# A nanobody at the surface of a YhbY protein

The starting design was a 122-residue nanobody modelled against a mostly helical surface of a YhbY family RNA-binding protein from *Methylomicrobium lacus*.

Target: MNSTDKKQLRAEAHSQKPVIMIGQAGLTPAVLAEIEIALDCHELLKVRIRAEREDRQRISQEIIASTGAELIQMIGQIAVLYRSNPEKRIKKEAPIKKSKPKPKPKPKPKPKKDFTNRW

Starting nanobody: QVQLVESGGGSVQPGESLRLSCQASGRISGLLAMAWYRQAPGKQRELVARINSLGKPRYGDSAWGRFTISRDNTRNTVYLQMTSLNVEDTAVYYCNGVGLDPDNPYALVKYWGRGTQVTVSS

The two are predicted to dock like this:
Amino acid sequence: MNSTDKKQLRAEAHSQKPVIMIGQAGLTPAVLAEIEIALDCHELLKVRIRAEREDRQRISQEIIASTGAELIQMIGQIAVLYRSNPEKRIKKEAPIKKSKPKPKPKPKPKPKKDFTNRW
Amino acid sequence: QVQLVESGGGSVQPGESLRLSCQASGRISGLLAMAWYRQAPGKQRELVARINSLGKPRYGDSAWGRFTISRDNTRNTVYLQMTSLNVEDTAVYYCNGVGLDPDNPYALVKYWGRGTQVTVSS
């Protein structure tokens, strides 16, 4: 992802609230499953990592490696993650910020393919 | 610290199927995801498929709809089932693992197998 795309995503994420919280147990299988669903649904996701700095770094790396998401920004305990879901690009009428984020802004719209997965 | 051994490569005709296997051994508890990459002559290595610890797969463009990645946790083995093979699928297929570095748990380390050749020709 280039720097212009990251700047756009940071601006879009600014108004969003964290949707997932990671507590003392860290990145449990249940939390990872929740993040996977949220990334598929929203593409752009804020996660609060309630841990000390070193543990926050480790947990963010675990999320990136496990999900293939890109870390857009890290501010304090908040990690902003992005993962494209090409299946969301079919038959969209109006953008719905958190539930169906297929806004018309660039980056490039995906071709009309229903089942493209990317890592 | 982690060893990845691929098997199942070979020569087939267009339209046929192959199943690749990758067995992981060593300090595998730190692995967060495993993947298949491939490299054809004169091309860059590309992602074919990835599977995380929950068993959730993701596929590259070249594999979508034709290939299936799966895992067997009891055998520490990841599979790539390839169907409808064509000549463009000829490549060396590499197993990949990503995990936390056991000596620096704040960093990721990637592990690579030696590769297995898949050749599709009439």

Every structure and binding outcome here is a prediction from a modelled interface, not a measurement. Residues are numbered sequentially along each chain rather than by an antibody scheme, and all mutations are in the binder.

In CDR2, L54 lay against target P29, L32 and A33, while N52 hydrogen-bonded to target E36 and the backbone of S66. Binder K56 formed salt bridges with target E36 and D40, although both it and binder R58 sat near the positive charge of target R83. L32 of CDR1 joined V98, L100, Y106 and L108 of CDR3 along the target helix spanning E54 to A65. Each trial was built on, and compared with, the best design so far, called the reference.

## The helix face and the patch around target P29

The first trial made L108->Y in CDR3. With it in place, predicted binding was weaker than for the starting design, which remained the reference. Leucine had rested on target Q61 and A65, and tyrosine reached I64 as well. However, the pose shifted: binder L100 traded target R58 for Q61, and binder N52 lost its packing and hydrogen bond with target S66. The larger ring may have been accommodated at the expense of CDR2.

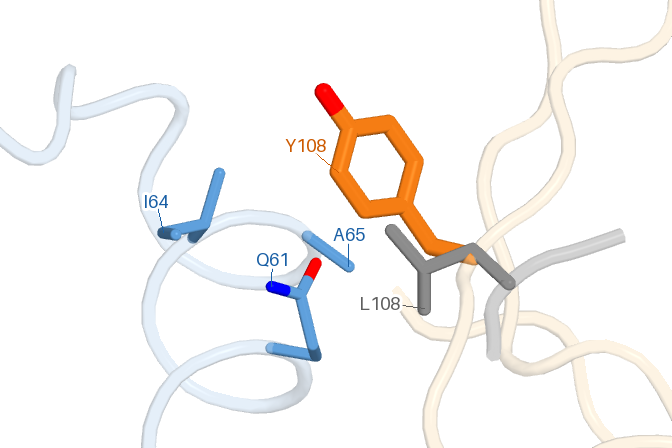
L108->Y beside target Q61, I64 and A65, with the old side chain gray, the new one orange and target residues blue. The close-ups each come from a single predicted structure, whose polar contacts are dashed; the discussion ignores those that don't recur across predictions.

S53->T/L54->I in CDR2 was set against the reference, and the predicted advantage went to the variant. Isoleucine covered the same nonpolar patch as leucine, target P29, L32 and A33, while position 53 still only grazed target L32. The contacts did not explain the gain, though two beta-branched side chains might have steadied the loop. Both mutations were carried forward.

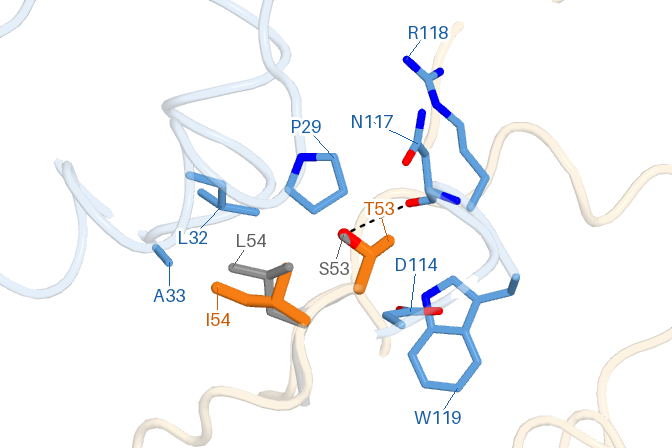
S53->T/L54->I near target P29, L32 and A33, with the old binder laid onto the new pose.

## CDR1 and its neighbours

After L31->W/M34->E/I51->D, the binder was predicted to hold far more loosely, and the variant was dropped. None of the original residues had a steady target contact, and the variant could not be placed reliably. Positions 34 and 51 usually face a nanobody's core, so buried acids may have disturbed the support beneath the loops.

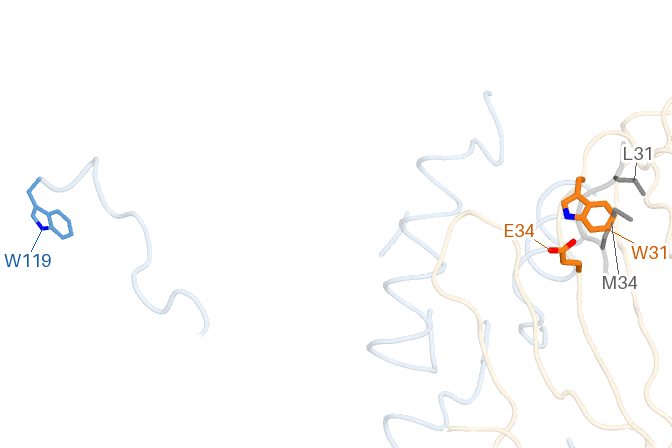
L31->W/M34->E shown with target W119.

For G30->W in CDR1, predicted binding moved in neither direction. Neither glycine nor tryptophan engaged the target consistently, although binder Y106 recovered a hydrogen bond to target E54 seen in the starting design. The large ring apparently found no partner, and glycine was retained.

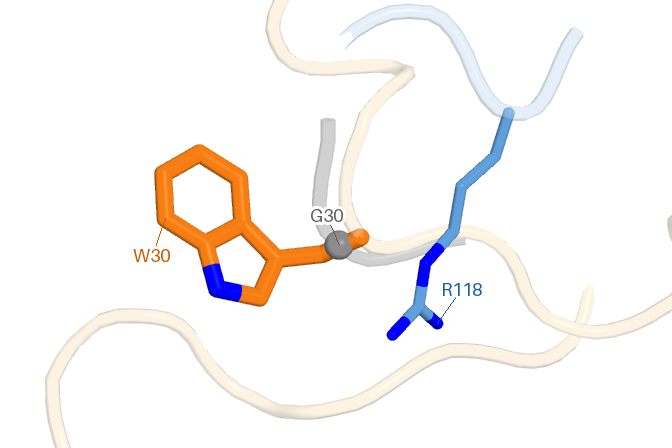
G30->W shown with target R118.

With L31->W/N52->E in place, computed binding was far weaker than for the reference, which stood. Binder L31 had made no steady contact, but N52 had linked target E36 and S66. No dependable pose emerged for the variant. Glutamate lacks the amide's hydrogen-bond donor and would face another acid in E36, a plausible cause, though the tryptophan's share was not isolated.

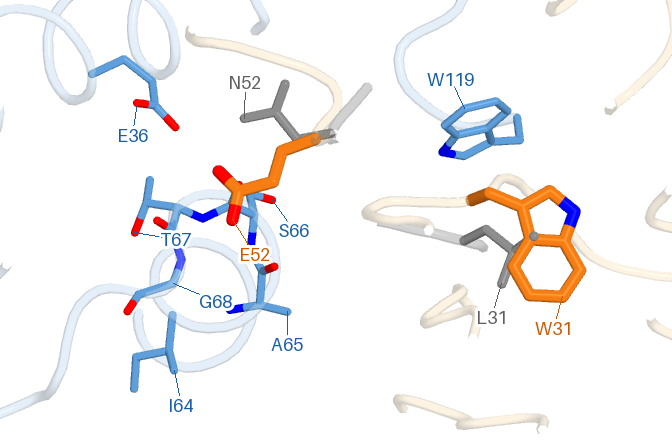
L31->W/N52->E laid onto the earlier pose, with target E36, S66 and W119.

S29->L/A33->K/L100->F versus the reference gave a large predicted advantage to the reference. Position 29 stayed out of contact, lysine 33 only brushed target A65 and W119, and phenylalanine 100 met target R58 and E62 as leucine had. The binder shifted, and although its Y106 gained a hydrogen bond to target D55, its V98 and L108 both left target A65. Added bulk may have pried open the close fit around that alanine.

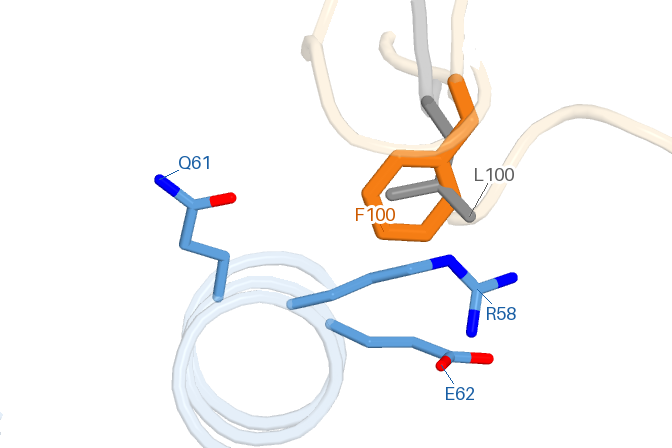
L100->F beside target R58, Q61 and E62, with the old binder laid onto the new pose.

## CDR2 and the charged side of the site

After K56->N/P105->A, the modelled binder likely bound more loosely, and neither mutation was kept. Asparagine 56 still lay against target E36 but could not replace lysine's salt bridge to D40. Position 105 skimmed target R58 before and after. The lost charge pair was the most visible explanation, although removing proline could also have loosened CDR3.

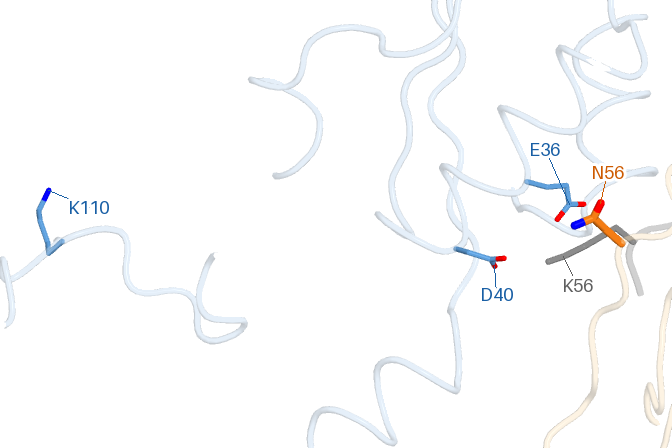
K56->N with target E36, D40 and K110.

For I51->T/I54->T/P57->A, predicted binding went steeply downward, and the reference was unchanged. Of the three original residues, only I54 had steadily touched the target, at P29, L32 and A33. The variant had no trustworthy pose. Threonine offers that patch less nonpolar surface, while the other mutations may have undermined the shape of CDR2.

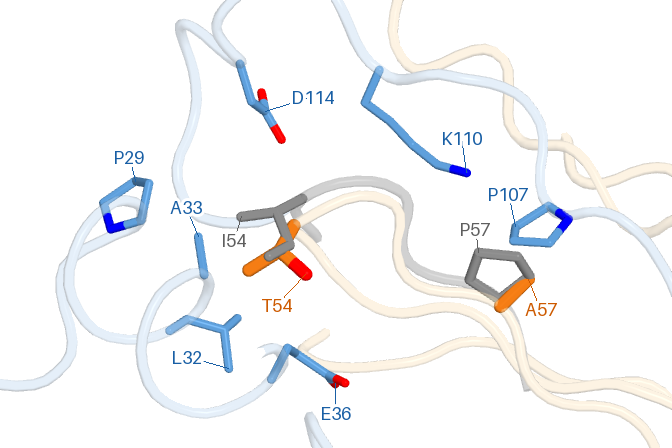
I54->T/P57->A laid onto the earlier pose, near target P29, L32, A33 and E36.

With N52->S/I54->T/L108->I in place, binding was expected to be far weaker, and the set was discarded. All three positions had been in use: N52 bonded to target E36 and S66, I54 covered the P29 patch, and L108 met Q61 and A65. Shorter polar reach and altered packing could each have contributed, but without a reliable pose or single mutations their effects could not be separated.

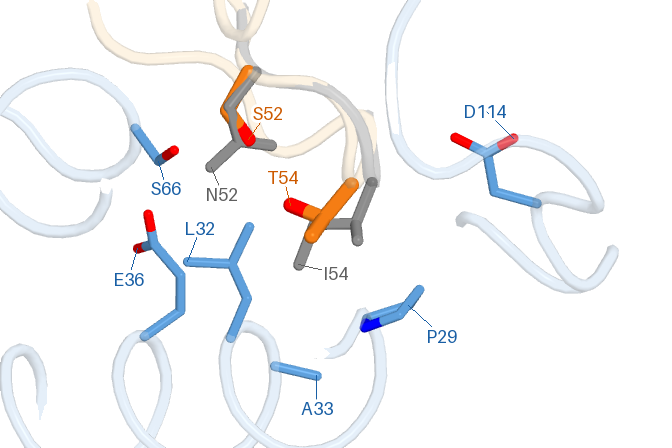
N52->S/I54->T laid onto the earlier pose, with target P29, L32, A33, E36 and S66.

When R58->N in CDR2 was compared with the reference, the prediction favored the variant. In the reference, the arginine had formed a salt bridge with target D40 and a hydrogen bond to the backbone of S84, but it also pressed against the like-charged R83. Asparagine kept only the packing against R83, and binder K56 regained its salt bridge to target E36 while coming near R83 itself. Relief of the repulsion between arginines, along with that restored bridge, probably outweighed the bonds given up. This variant became the reference.

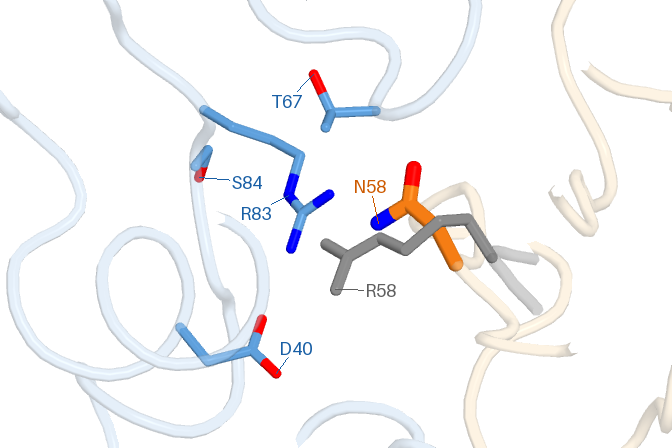
R58->N among target D40, T67, R83 and S84.

## The loop flanks and the target's C-terminal tail

After S29->V/A33->Q/G55->I, the binder was computed to bind far more loosely, so none was retained. Binder S29 had just reached target W119, A33 had lightly touched A65, S66 and W119, and G55 had lacked a steady contact. The variant found no convincing placement. Crowding at position 33 or strain in a turn deprived of glycine were possible causes.

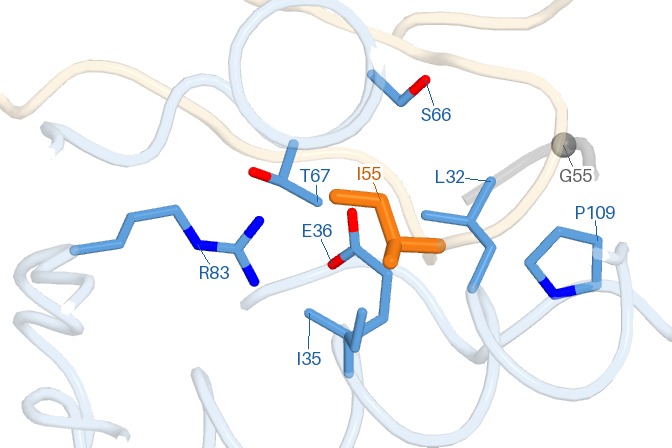
G55->I laid onto the earlier pose, near target L32, I35, E36 and S66.

For A107->P in CDR3, predicted binding showed no clear movement, and alanine stayed. Neither residue held a contact with the target. The pose nevertheless shifted, bringing binder L32 against target R118 and binder T53 against W119, while binder Y106 lost its packing with E54. The gains and the loss seemed to cancel.

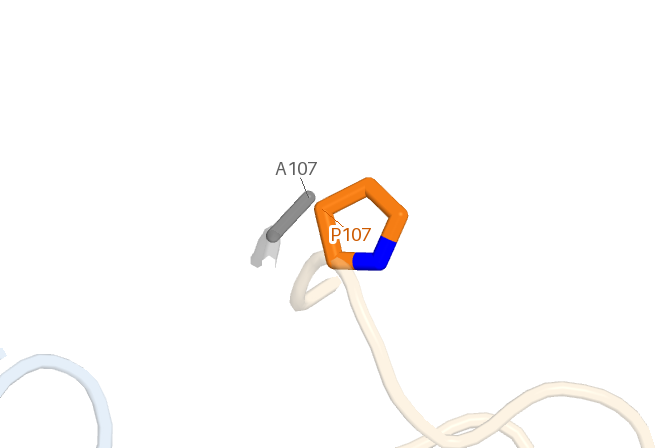
A107->P, with no target residue close enough to be drawn.

With I28->V/A33->P/T53->S in place, modelled binding was weaker, and the reference held. Proline 33 sat more firmly on target A65 and S66, but position 28 lost its slight touch on W119 and position 53 withdrew from F115 and W119. The shifted pose added contacts, including a backbone hydrogen bond from binder P105 to target R58. It also separated binder L32, M34 and R50 from target A65, W119 and G68, respectively. A closer fit in one place apparently failed to repay losses elsewhere.

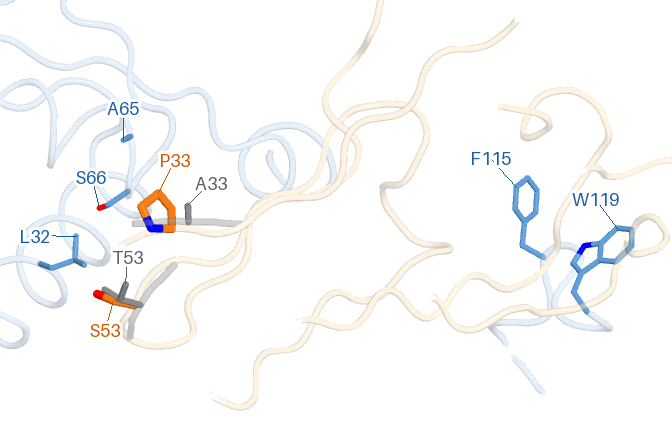
A33->P/T53->S with target L32, A65, S66, F115 and W119.

Between L31->Q/R50->F/K56->H and the reference, the predicted advantage lay heavily with the reference. Binder L31 had leaned on target W119, R50 on G68, and K56 had paired with both E36 and D40. The variant's pose was too uncertain to interpret. Histidine, mostly uncharged at neutral pH, would be a poor substitute in those salt bridges, though the other two mutations could also have hurt.

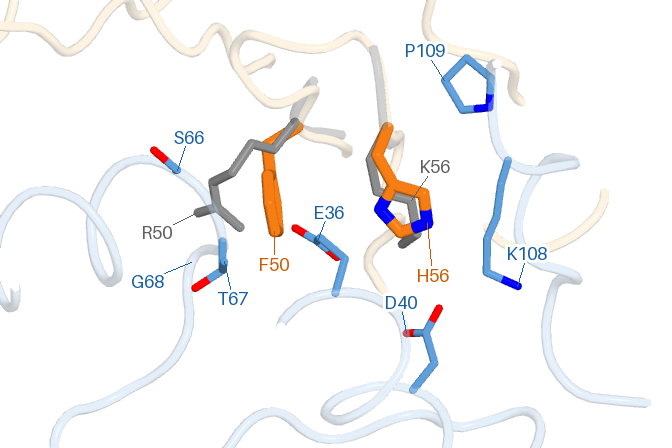
R50->F/K56->H laid onto the earlier pose, with target E36, D40, T67 and G68.

After T53->L, the prediction was that the binder likely bound as before. Threonine had only skimmed target L32, F115 and W119, whereas leucine settled against both aromatic rings, and binder N76 also met W119. More contact with the tail brought no evident benefit, perhaps because a flexible segment is costly to hold still. Threonine was kept.

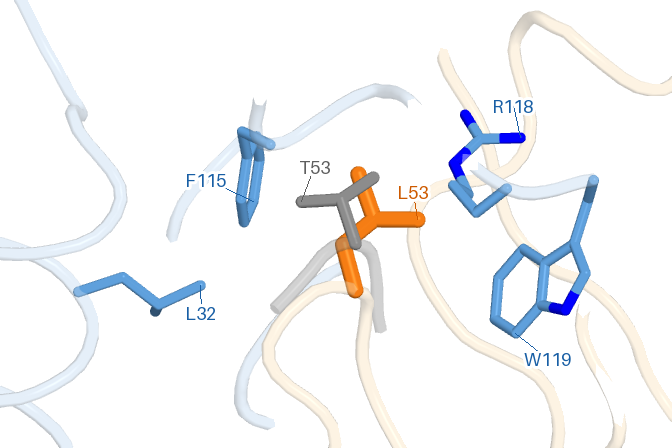
T53->L beside target L32, F115, R118 and W119.

## Around target A65 and S66

For N52->S/T53->N, the direction of predicted binding was downward, and the pair was set aside. Serine 52 came only faintly into contact with target E36 and S66, losing the hydrogen bonds that asparagine had made. Position 53 retained just a light touch on target L32. As the pose moved, binder A33 closed on target S66, while binder M34 and R71 left W119. Serine was probably too short to span both partners, although it was not tested alone.

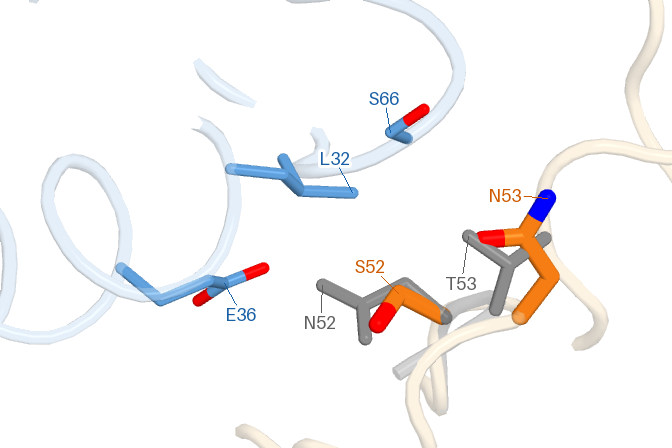
N52->S/T53->N near target L32, E36 and S66, with the old binder laid onto the new pose.

With L32->F/G55->D/P105->N in place, predicted binding was stronger than for the reference, and all three were adopted. Phenylalanine 32 preserved leucine's contacts with target E62 and A65 and extended to F115 and R118. Asparagine 105 made a backbone hydrogen bond to target Q57, where proline had merely brushed R58, and aspartate 55 just reached target P107. In the adjusted pose, binder R50 bonded to the backbone of target T67, T53 met W119, and Y106 gained a backbone hydrogen bond to Q61. Binder Y106 and L108 lost their packing on target E54 and Q61, respectively. The ring spanning helix and tail and the new hydrogen bonds may both have helped, but no single mutation could be credited.

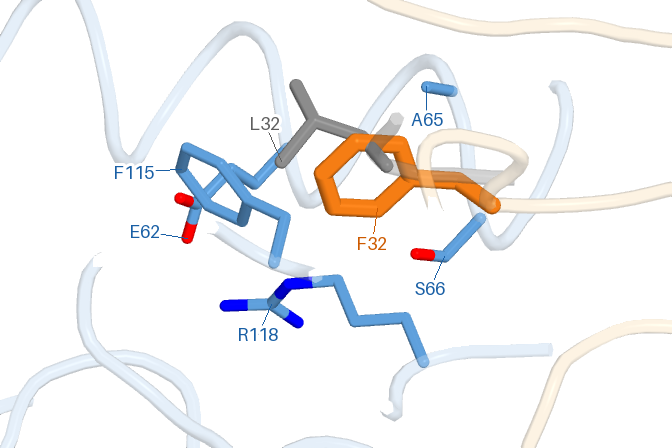
L32->F with target E62, A65, S66, F115 and R118.

## The whole interface

That last variant was the best overall, carrying L32->F/S53->T/L54->I/G55->D/R58->N/P105->N. Its interface was modelled with confidence, and its predicted binding was far better than that of the starting design.

Final nanobody: QVQLVESGGGSVQPGESLRLSCQASGRISGLFAMAWYRQAPGKQRELVARINTIDKPNYGDSAWGRFTISRDNTRNTVYLQMTSLNVEDTAVYYCNGVGLDPDNNYALVKYWGRGTQVTVSS

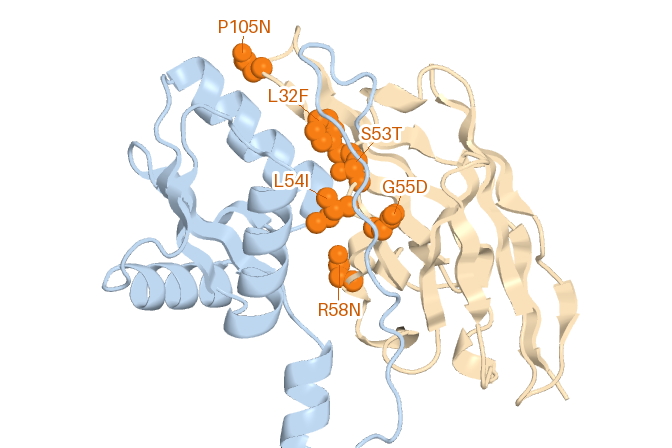
The final complex, with the target pale blue, the binder pale orange and side chains that differ from the start as orange spheres.

The predictions favored a CDR2 with asparagine at 52 to link target E36 and S66, a nonpolar residue such as isoleucine at 54 for the P29 patch, and lysine at 56 for E36 and D40. At binder position 58, beside target R83, neutral asparagine was preferred to arginine, the only gain traced to a single mutation.

Along the target helix, they favored nonpolar cover of A65 by binder F32, V98, L100 and L108, with a small alanine at 33 and backbone hydrogen bonds at 105 and 106. Binder L31, M34, T53 and R71 gathered around target W119, though extra tail contact alone did not improve predicted binding.

The predictions argued against tyrosine at 108. With less certainty, because these mutations came in groups, they also disfavored replacing N52 or K56, threonine at 54, larger residues at 33, and polar or charged residues at the probably inward-facing positions 34 and 51.